A proline in a surface loop lies at the heart of this site on a putative PadR family transcriptional regulator from Actinomycetes, with helices and strands around it. The binder is an antibody Fv whose heavy chain (HC) and light chain (LC) are each numbered sequentially. Every structure and outcome here comes from modelling, with no experimental test.

Target sequence: MADQTWPGDWLRGPLVLAVMRILLDGPTYGYAIGTRLEEAGLGSIKGGTLYPLLSRLDASGLVVTQWEQGEGGPGRKYFELTPEGRADFAARSAQWCEFARLTTTFIGEAGS

Starting design, the first incumbent: VH: EVQLVESGGGLVQPGGSLRLSCAASGFTYTIDYVHWVRQAPGKGLEWVAAISRSRGTTYYADSVKGRFTISADTSKNTAYLQMNSLRAEDTAVYYCSRYIPDKHSLVWGQGTLVTVSS VL: DIQMTQSPSSLSASVGDRVTITCRASQDNVYSVAWYQQKPGKAPKLLIYSTDRLQSGVPSRFSGSRSGTDFTLTISSLQPEDFATYYCQQRDGLTYTFGQGTKVEIK

This is the structural model for those sequences.
């Protein structure tokens, strides 16, 4: 299946963790983050969702951004996790994984 | 095509100094991170230092802190490694490398040999 | 600090053999690695990035995977040109850690 259709309400919580997980591989550009999210099966995440999320992470001190001027073209931003962002990811991803495990078990009992 | 050329290696006595250069060409876009990695004869790869040229932030391996200084000249697209108080165990081929964000990967130069011997 | 321990340190194999090299992280906060091939007298060459992504121009017989803190490079059918030393590499922010290397010798 080339296209994903997850309910938007489902992505609201874990999307920030997925973005930070991608940035653990190193600094990169917003379009590359979008590509990685789609490859992970989280769907085609629009720039109108992704960039405000990155901006909030920057404002919170979890991500830093830099401008890079292109040769004969427009500049572009790249994003990097801060040490605080790496620590935040470790704590919150552990919490999320446990929550997801419990929720999946409980829901599966009801619907199975 | 992106190319990295290291220079400045040579023979030096213990306690001496050398300055390595890493000249880059062919870049269109890059994240501003430059790394130095060394390899002693017959040994593995050892990360040495990194700089973010745009932020001016520098990082060093414990084995070189206080003796080596990484720097960059953005106007020349060149990075440097100033090596002071050299020791025999600093003998190695020194590689310059740059991070490529699209692939989370490094581009490597050919290396320059530093020999520290009395 | 994070250490990356490669095993084996060396191995000898025949053309056509399946070869597996493991790199174990000392901590569970290593999420991905890169794999490099280095031939004598040459700079390292990237094979695999982000644990399992093949670099452009690298033969499909190379693959990477992860299980917990163990990262694995596999060569499905060893070729004569695969004689080399292999290194894993992880990053922690702007610092890097390399494994000790695995020398692959062709019988």
């Amino acid at each position: 299946m080339a296209d994903q259709t997850w309910p938007g309400d489902w992505l609201r919580g874990p999307l920030v963790l997925a973005v930070m997980r991608i940035l653990l591989d190193g600094p990169t550009y917003g379009y590359a983050i979008g590509t990685r999210l789609e490859e992970a099966g989280l769907g085609s995440i629009k720039g109108g969702t992704l960039y405000p999320l990155l901006s909030r992470l920057d404002a919170s001190g979890l991500v830093v951004t830099q401008w890079e001027q292109g040769e004969g073209g427009p500049g572009r931003k790249y994003f990097e996790l801060t040490p605080e962002g790496r620590a935040d990811f470790a704590a919150r991803s552990a919490q999320w994984c446990e929550f997801a495990r419990l929720t999946t078990t409980f829901i599966g009992e009801a619907g199975s | 095509e992106v190319q990295l050329v290291e220079s400045g290696g040579g023979l030096v006595q213990p306690g001496g100094s050398l300055r390595l250069s890493c000249a880059a060409s062919g870049f269109t876009y890059t994240i501003d991170y430059v790394h130095w990695v060394r390899q002693a004869p017959g040994k593995g790869l050892e990360w040495v230092a990194a700089i973010s040229r745009s932020r001016g932030t520098t990082y060093y391996a414990d084995s070189v802190k206080g003796r080596f200084t990484i720097s960059a000249d953005t106007s020349k697209n060149t990075a440097y490694l100033q090596m002071n108080s050299l020791r025999a165990e600093d003998t190695a081929v020194y590689y310059c490398s740059r991070y490529i964000p699209d692939k989370h990967s490094l581009v490597w130069g050919q290396g320059t040999l530093v020999t520290v011997s009395s | 600090d994070i250490q990356m321990t490669q095993s084996p340190s060396s191995l000898s194999a025949s053309v056509g053999d399946r070869v597996t090299i493991t790199c174990r992280a000392s901590q569970d906060n290593v999420y991905s690695v890169a794999w490099y091939q280095q031939k004598p007298g040459k700079a390292p060459k990237l094979l695999i990035y982000s644990t399992d992504r093949l670099q452009s121009g690298v033969p499909s017989r190379f693959s990477g995977s992860r299980s917990g803190t163990d990262f694995t490079l596999t060569i499905s059918s060893l070729q004569p040109e695969d004689f080399a030393t292999y290194y894993c590499q992880q990053r922690d922010g702007l610092t890097y850690t390399f494994g000790q290397g695995t020398k692959v010798e062709i019988k």

## Variant 1

HC Asp32 grazes target Tyr78, and LC Ser32 hydrogen-bonds to target Asp25. Can a variant with tyrosine in place of HC Asp32 and glutamine in place of LC Ser32 out-bind the incumbent?

Prediction: No, it falls far short. No reliable binding geometry emerges, perhaps because one or both larger side chains crowd the interface.

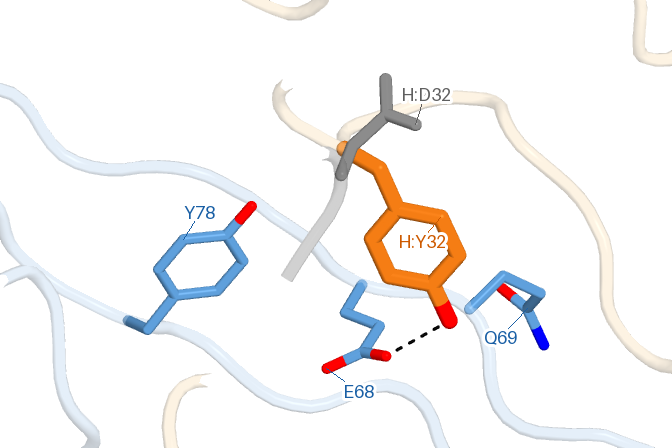
Tyrosine (orange) in place of HC Asp32 (gray), with target Glu68, Gln69 and Tyr78 (blue). In every panel, a dashed line is a polar contact in that particular model; some don't hold up in repeat predictions, and the text doesn't count them.

## Variant 2

HC Ile31 brushes target Tyr29, Glu68 and Tyr78. LC Tyr31 rests against target Arg21, Leu24 and Phe89, its backbone hydrogen-bonding to that arginine. Does leucine in place of HC Ile31, with isoleucine in place of LC Tyr31, reduce affinity?

Prediction: Yes, affinity seems to drop sharply. The binder cannot be placed confidently; branched isoleucine may cover this helical patch poorly.

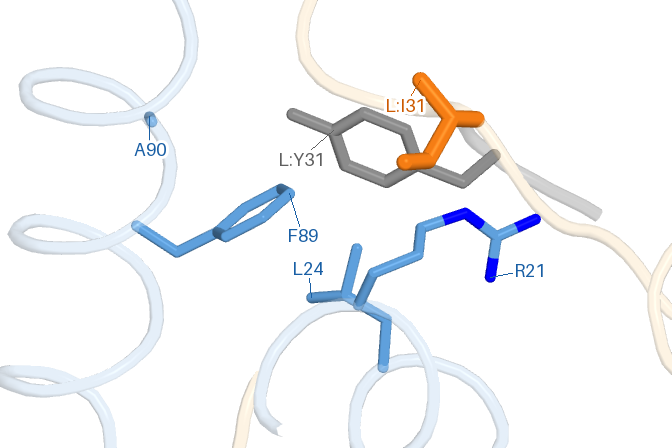
Isoleucine in place of LC Tyr31, with target Arg21, Leu24 and Phe89.

## Variant 3

HC Tyr99 lies against target Gly26 and Pro27, and HC His104 against target Asp25 and Thr28, both hydrogen-bonding to backbone. HC Val34 makes no lasting contact. What affinity change is expected from methionine in place of HC Val34, serine in place of HC Tyr99 and glycine in place of HC His104?

Prediction: A large decrease. The binding geometry is uncertain, but removing two CDR-H3 rings probably loosens the hold on the proline loop.

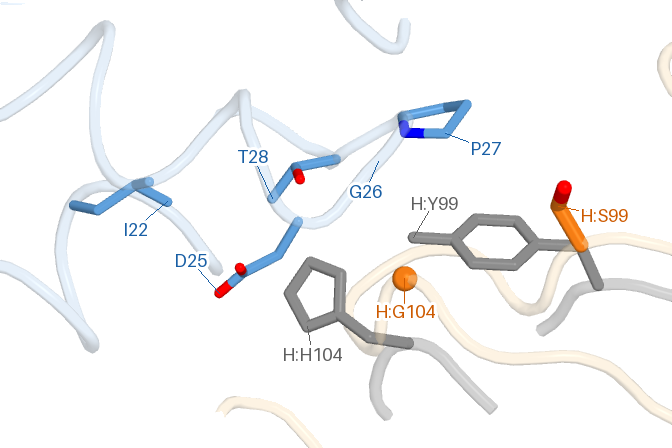
Glycine in place of HC His104 and serine in place of HC Tyr99, with target Asp25 to Thr28.

## Variant 4

HC Thr30 skims target Glu68, while HC Tyr99 holds the proline loop. Would you expect histidine in place of HC Thr30 and serine in place of HC Tyr99 to destabilise the complex?

Prediction: Yes, it is likely destabilised. Histidine only brushes target Glu68 and Gln69, and serine keeps no contact, probably being too short. HC Pro101 gains target Tyr78, but HC His104 loses target Thr28.

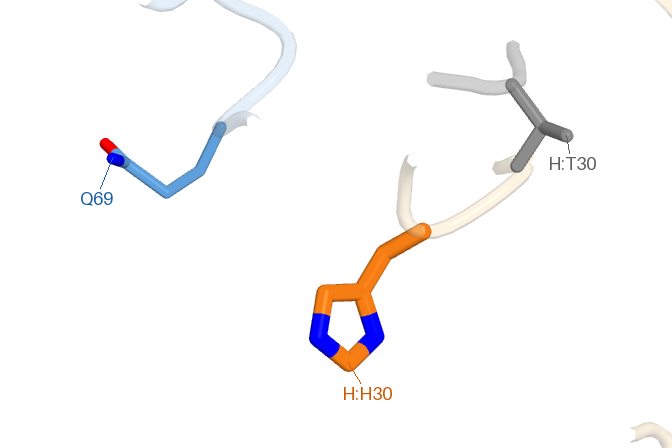
Histidine in place of HC Thr30 near target Gln69, with the old binder overlaid on the new pose.

## Variant 5

HC Tyr29 covers target Glu68 to Gly70 and Arg76, LC Ser32 bonds to target Asp25, and LC Asp92 salt-bridges target Arg86. Would isoleucine in place of HC Tyr29, with methionine in place of both LC Ser32 and LC Asp92, improve our hit?

Prediction: No, a major setback. No dependable complex forms in the model, possibly because methionine cannot reproduce either polar interaction.

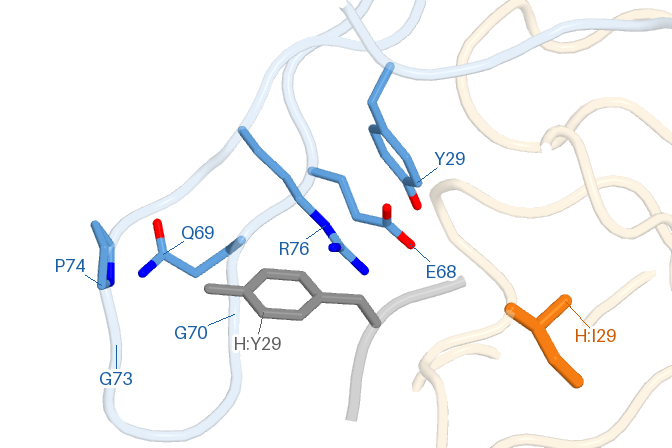
Isoleucine in place of HC Tyr29, overlaid on the earlier pose, with target Glu68, Gln69 and Arg76.

## Variant 6

HC Tyr99 grips the proline loop, HC Asp102 meets target Tyr29 and hydrogen-bonds to target Tyr31, and LC Leu94 grazes target Glu80. With asparagine in place of HC Tyr99, valine in place of HC Asp102 and threonine in place of LC Leu94, is the binder stronger or weaker?

Prediction: Much weaker. Its placement is unresolved, and losing CDR-H3 hydrogen bonds is a plausible cause.

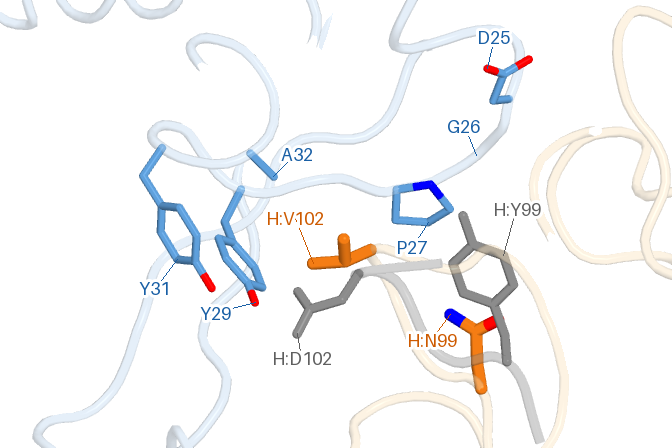
Valine in place of HC Asp102 and asparagine in place of HC Tyr99, with target Pro27, Tyr29 and Tyr31.

## Variant 7

HC Ser54 skims target Gln66, while HC His104 touches target Asp25 and Thr28, bonding to the former's backbone. Can alanine in place of HC Ser54 and phenylalanine in place of HC His104 out-bind the incumbent?

Prediction: Yes, and this variant becomes the incumbent. Phenylalanine gives up the hydrogen bond but adds target Ile22 and Gly26 to its neighbours, while alanine still skims target Gln66. Broader hydrophobic packing may explain the gain, though neither mutation is tested alone.

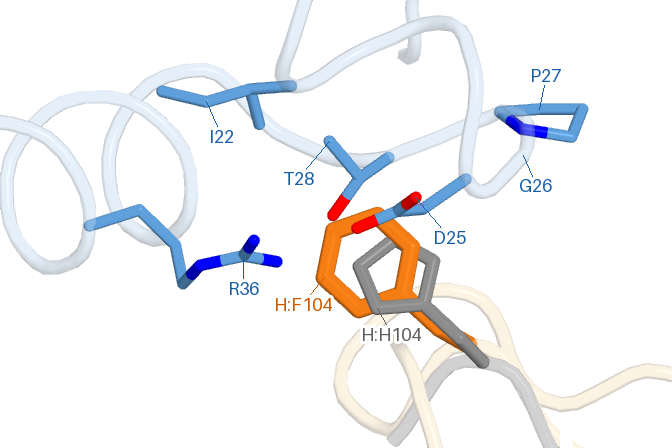
Phenylalanine in place of HC His104, with target Ile22, Asp25, Gly26 and Thr28.

## Variant 8

In CDR-H1, HC Tyr29 now leans on target Glu68 and Arg76, and HC Thr30 brushes target Glu68 and Gln69. Does asparagine in place of HC Tyr29, with lysine in place of HC Thr30, reduce affinity?

Prediction: No, affinity seems to increase, and both mutations are kept. Asparagine hydrogen-bonds to target Glu68. Lysine salt-bridges target Glu71 and pairs backbone to backbone with target Gln69. HC Tyr33 also gains a hydrogen bond to target Tyr78. A donor and a positive charge plausibly suit this acidic stretch.

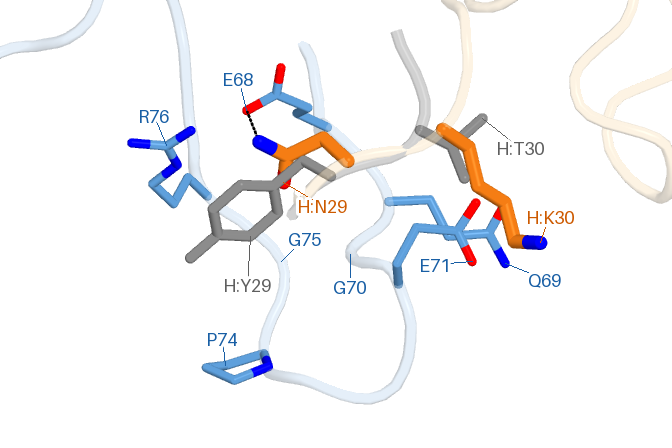
Asparagine in place of HC Tyr29 and lysine in place of HC Thr30, with target Glu68, Gln69 and Glu71.

## Variant 9

HC Asp32 and HC Tyr33 both hydrogen-bond to target Tyr78; HC Tyr33 also bonds to target Glu80 and touches target Pro27. LC Ser32 bonds to target Asp25. What affinity change is expected from glycine in place of HC Asp32, phenylalanine in place of HC Tyr33 and proline in place of LC Ser32?

Prediction: A steep decrease. Glycine loses contact, phenylalanine retains only target Pro27, and proline sits against target Leu24 and Asp25. The vanished hydrogen bonds probably matter. LC Tyr31 also loses part of its hold, and LC Asp92 its salt bridge.

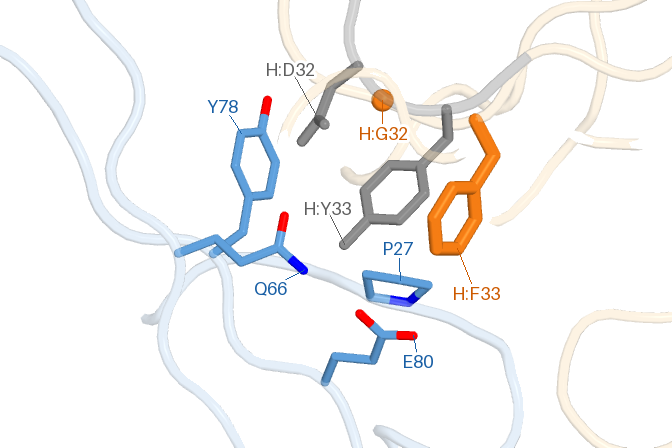
Phenylalanine in place of HC Tyr33 and glycine in place of HC Asp32, with target Pro27, Tyr78 and Glu80.

## Variant 10

HC Phe104 nestles against target Ile22, Asp25 and Thr28, and LC Ser32 bonds to the same aspartate. Would you expect serine in place of HC Phe104 and asparagine in place of LC Ser32 to destabilise the complex?

Prediction: Yes, likely severely. No trustworthy arrangement emerges. Serine presumably cannot replace the ring's packing, and asparagine may be too large for its position.

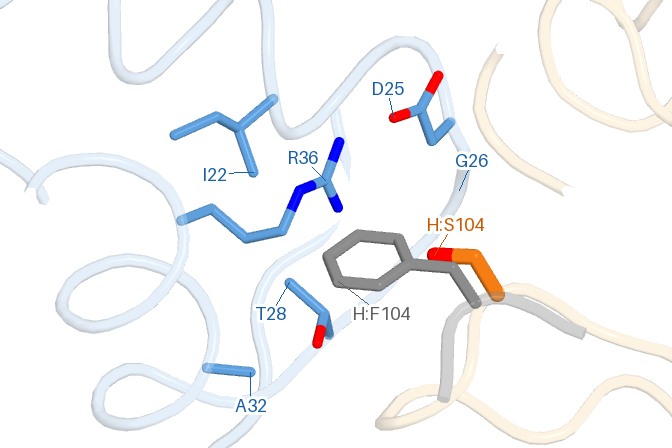
Serine in place of HC Phe104, with target Ile22, Asp25 and Thr28.

## Variant 11

HC Asp32 bonds to target Tyr78, framework residue LC Tyr49 has no consistent contact, and LC Asp92 salt-bridges target Arg86. Would glutamate in place of HC Asp32, tryptophan in place of LC Tyr49 and tyrosine in place of LC Asp92 improve our hit?

Prediction: Yes, an improvement, and all three carry forward. Tryptophan lies against target Arg36 and tyrosine against target Arg86. Glutamate only grazes target Trp67 to Gln69 and Tyr78, and HC Tyr33 loses its packing against target Glu80. Aromatic rings pair well with arginine, which may outweigh the lost polar bonds, but the individual contributions are unknown.

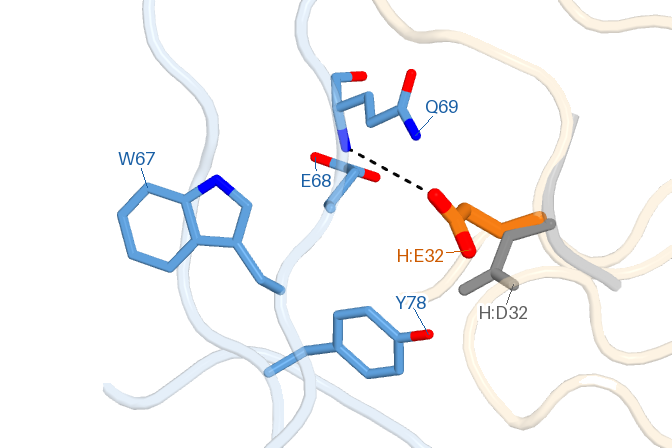
Glutamate in place of HC Asp32, with target Trp67, Glu68, Gln69 and Tyr78.

## Variant 12

HC Pro101 touches target Tyr29 and bonds through its backbone to target Thr28. LC Tyr31 covers the helical patch, and LC Tyr92 meets target Arg86. With asparagine in place of HC Pro101, tryptophan in place of LC Tyr31 and histidine in place of LC Tyr92, is the binder stronger or weaker?

Prediction: Far weaker. Asparagine and histidine preserve the old contacts. Tryptophan reaches target Ala90 but loses target Arg21, suggesting that its larger ring sits differently. HC Asp102 also loses its bond to target Tyr31.

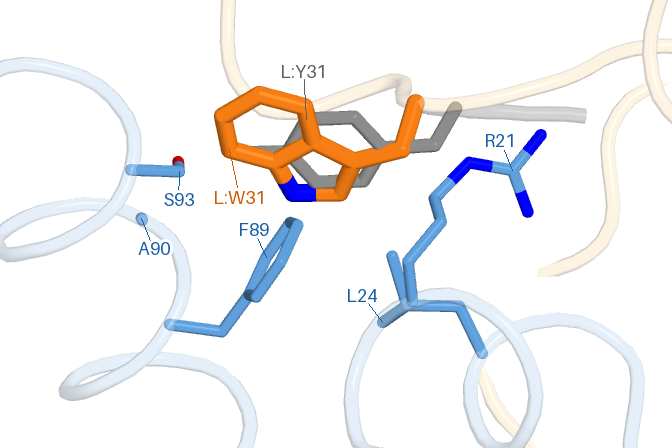
Tryptophan in place of LC Tyr31, with target Arg21, Leu24, Phe89 and Ala90.

## Variant 13

LC Arg53 salt-bridges target Glu39 but presses against the like-charged target Arg36, while LC Tyr92 rests on target Arg86. Can histidine in place of LC Arg53 and aspartate in place of LC Tyr92 out-bind the incumbent?

Prediction: No, it roughly ties, so the incumbent stays. Histidine hydrogen-bonds to target Glu39, aspartate restores the salt bridge to target Arg86, and HC Tyr33 regains packing against target Glu80. These gains and the relieved repulsion may balance the lost contacts.

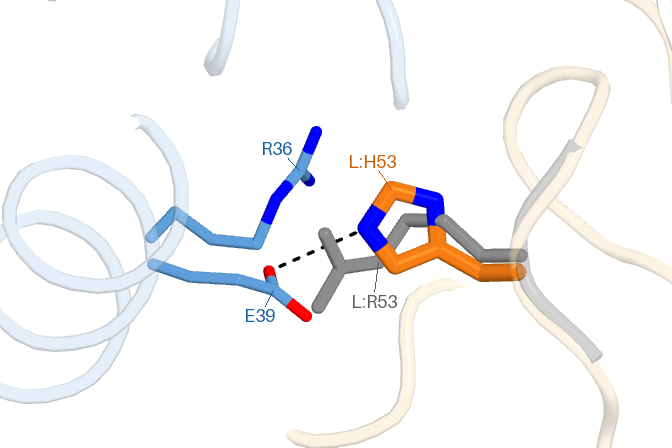
Histidine in place of LC Arg53, with target Arg36 and Glu39.

## Variant 14

HC Phe27 skims target Glu71, and LC Tyr31 engages target Arg21, Leu24 and Phe89. Does tyrosine in place of HC Phe27, with alanine in place of LC Tyr31, reduce affinity?

Prediction: Yes, affinity seems to fall greatly. The new tyrosine brushes target Glu68 and Arg76. Alanine merely grazes target Leu24, probably leaving the patch uncovered. Target Tyr78 gains contact with HC Glu32 but loses its bond to HC Tyr33.

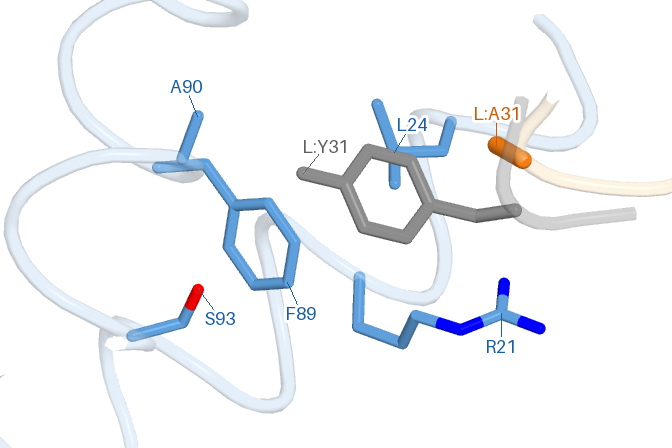
Alanine in place of LC Tyr31, with target Arg21, Leu24 and Phe89.

## Variant 15

HC Ala54 sits against target Gln66, and LC Tyr31 occupies the helical patch. What affinity change is expected from phenylalanine in place of HC Ala54 and methionine in place of LC Tyr31?

Prediction: A large decrease. Phenylalanine still meets target Gln66, but methionine keeps only target Leu24, suggesting that a flexible hydrophobic chain cannot stand in for the ring.

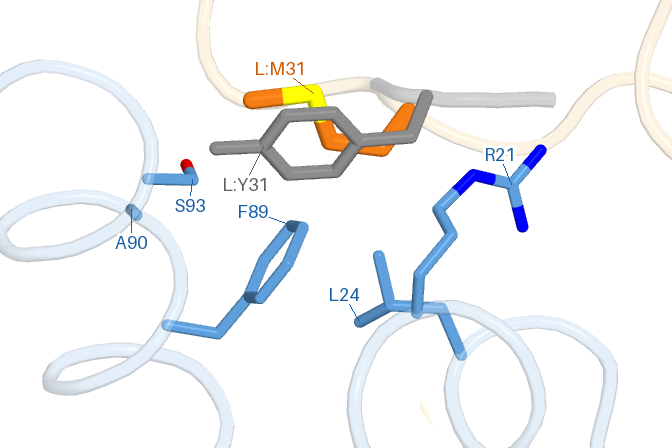
Methionine in place of LC Tyr31, with target Arg21, Leu24 and Phe89.

## What the target wants

Variant 11 is the best overall, predicted to bind far better than the start. It carries HC Asn29, Lys30, Glu32, Ala54 and Phe104, plus LC Trp49 and Tyr92.

Final design: VH: EVQLVESGGGLVQPGGSLRLSCAASGFTNKIEYVHWVRQAPGKGLEWVAAISRARGTTYYADSVKGRFTISADTSKNTAYLQMNSLRAEDTAVYYCSRYIPDKFSLVWGQGTLVTVSS VL: DIQMTQSPSSLSASVGDRVTITCRASQDNVYSVAWYQQKPGKAPKLLIWSTDRLQSGVPSRFSGSRSGTDFTLTISSLQPEDFATYYCQQRYGLTYTFGQGTKVEIK

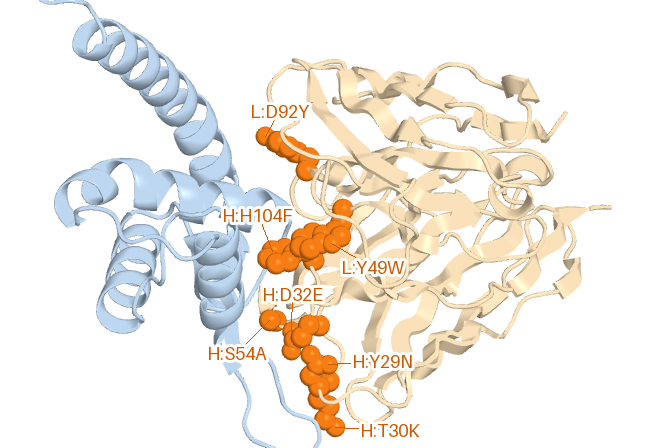
The final complex, with the target pale blue, the binder pale orange and the changed side chains as orange spheres.

Around the target's proline loop, the predictions favor rings: tyrosines that also hydrogen-bond at HC 33 and 99, and phenylalanine at HC 104. They favor HC Asn29 and Lys30 facing target Glu68 and Glu71, and LC Trp49 beside target Arg36. Either tyrosine or aspartate at LC 92 appears to suit target Arg86. Polar links worth keeping join HC Arg55 to target Glu80, HC Asp102 to target Tyr31, and the small LC Ser32 to target Asp25.

The predictions disfavor shrinking HC 99 or 104, replacing LC Ser32, or exchanging LC Tyr31, which spans target Arg21, Leu24 and Phe89. Every such variant fares worse, although each carries other mutations too, so these lessons rest on recurring patterns.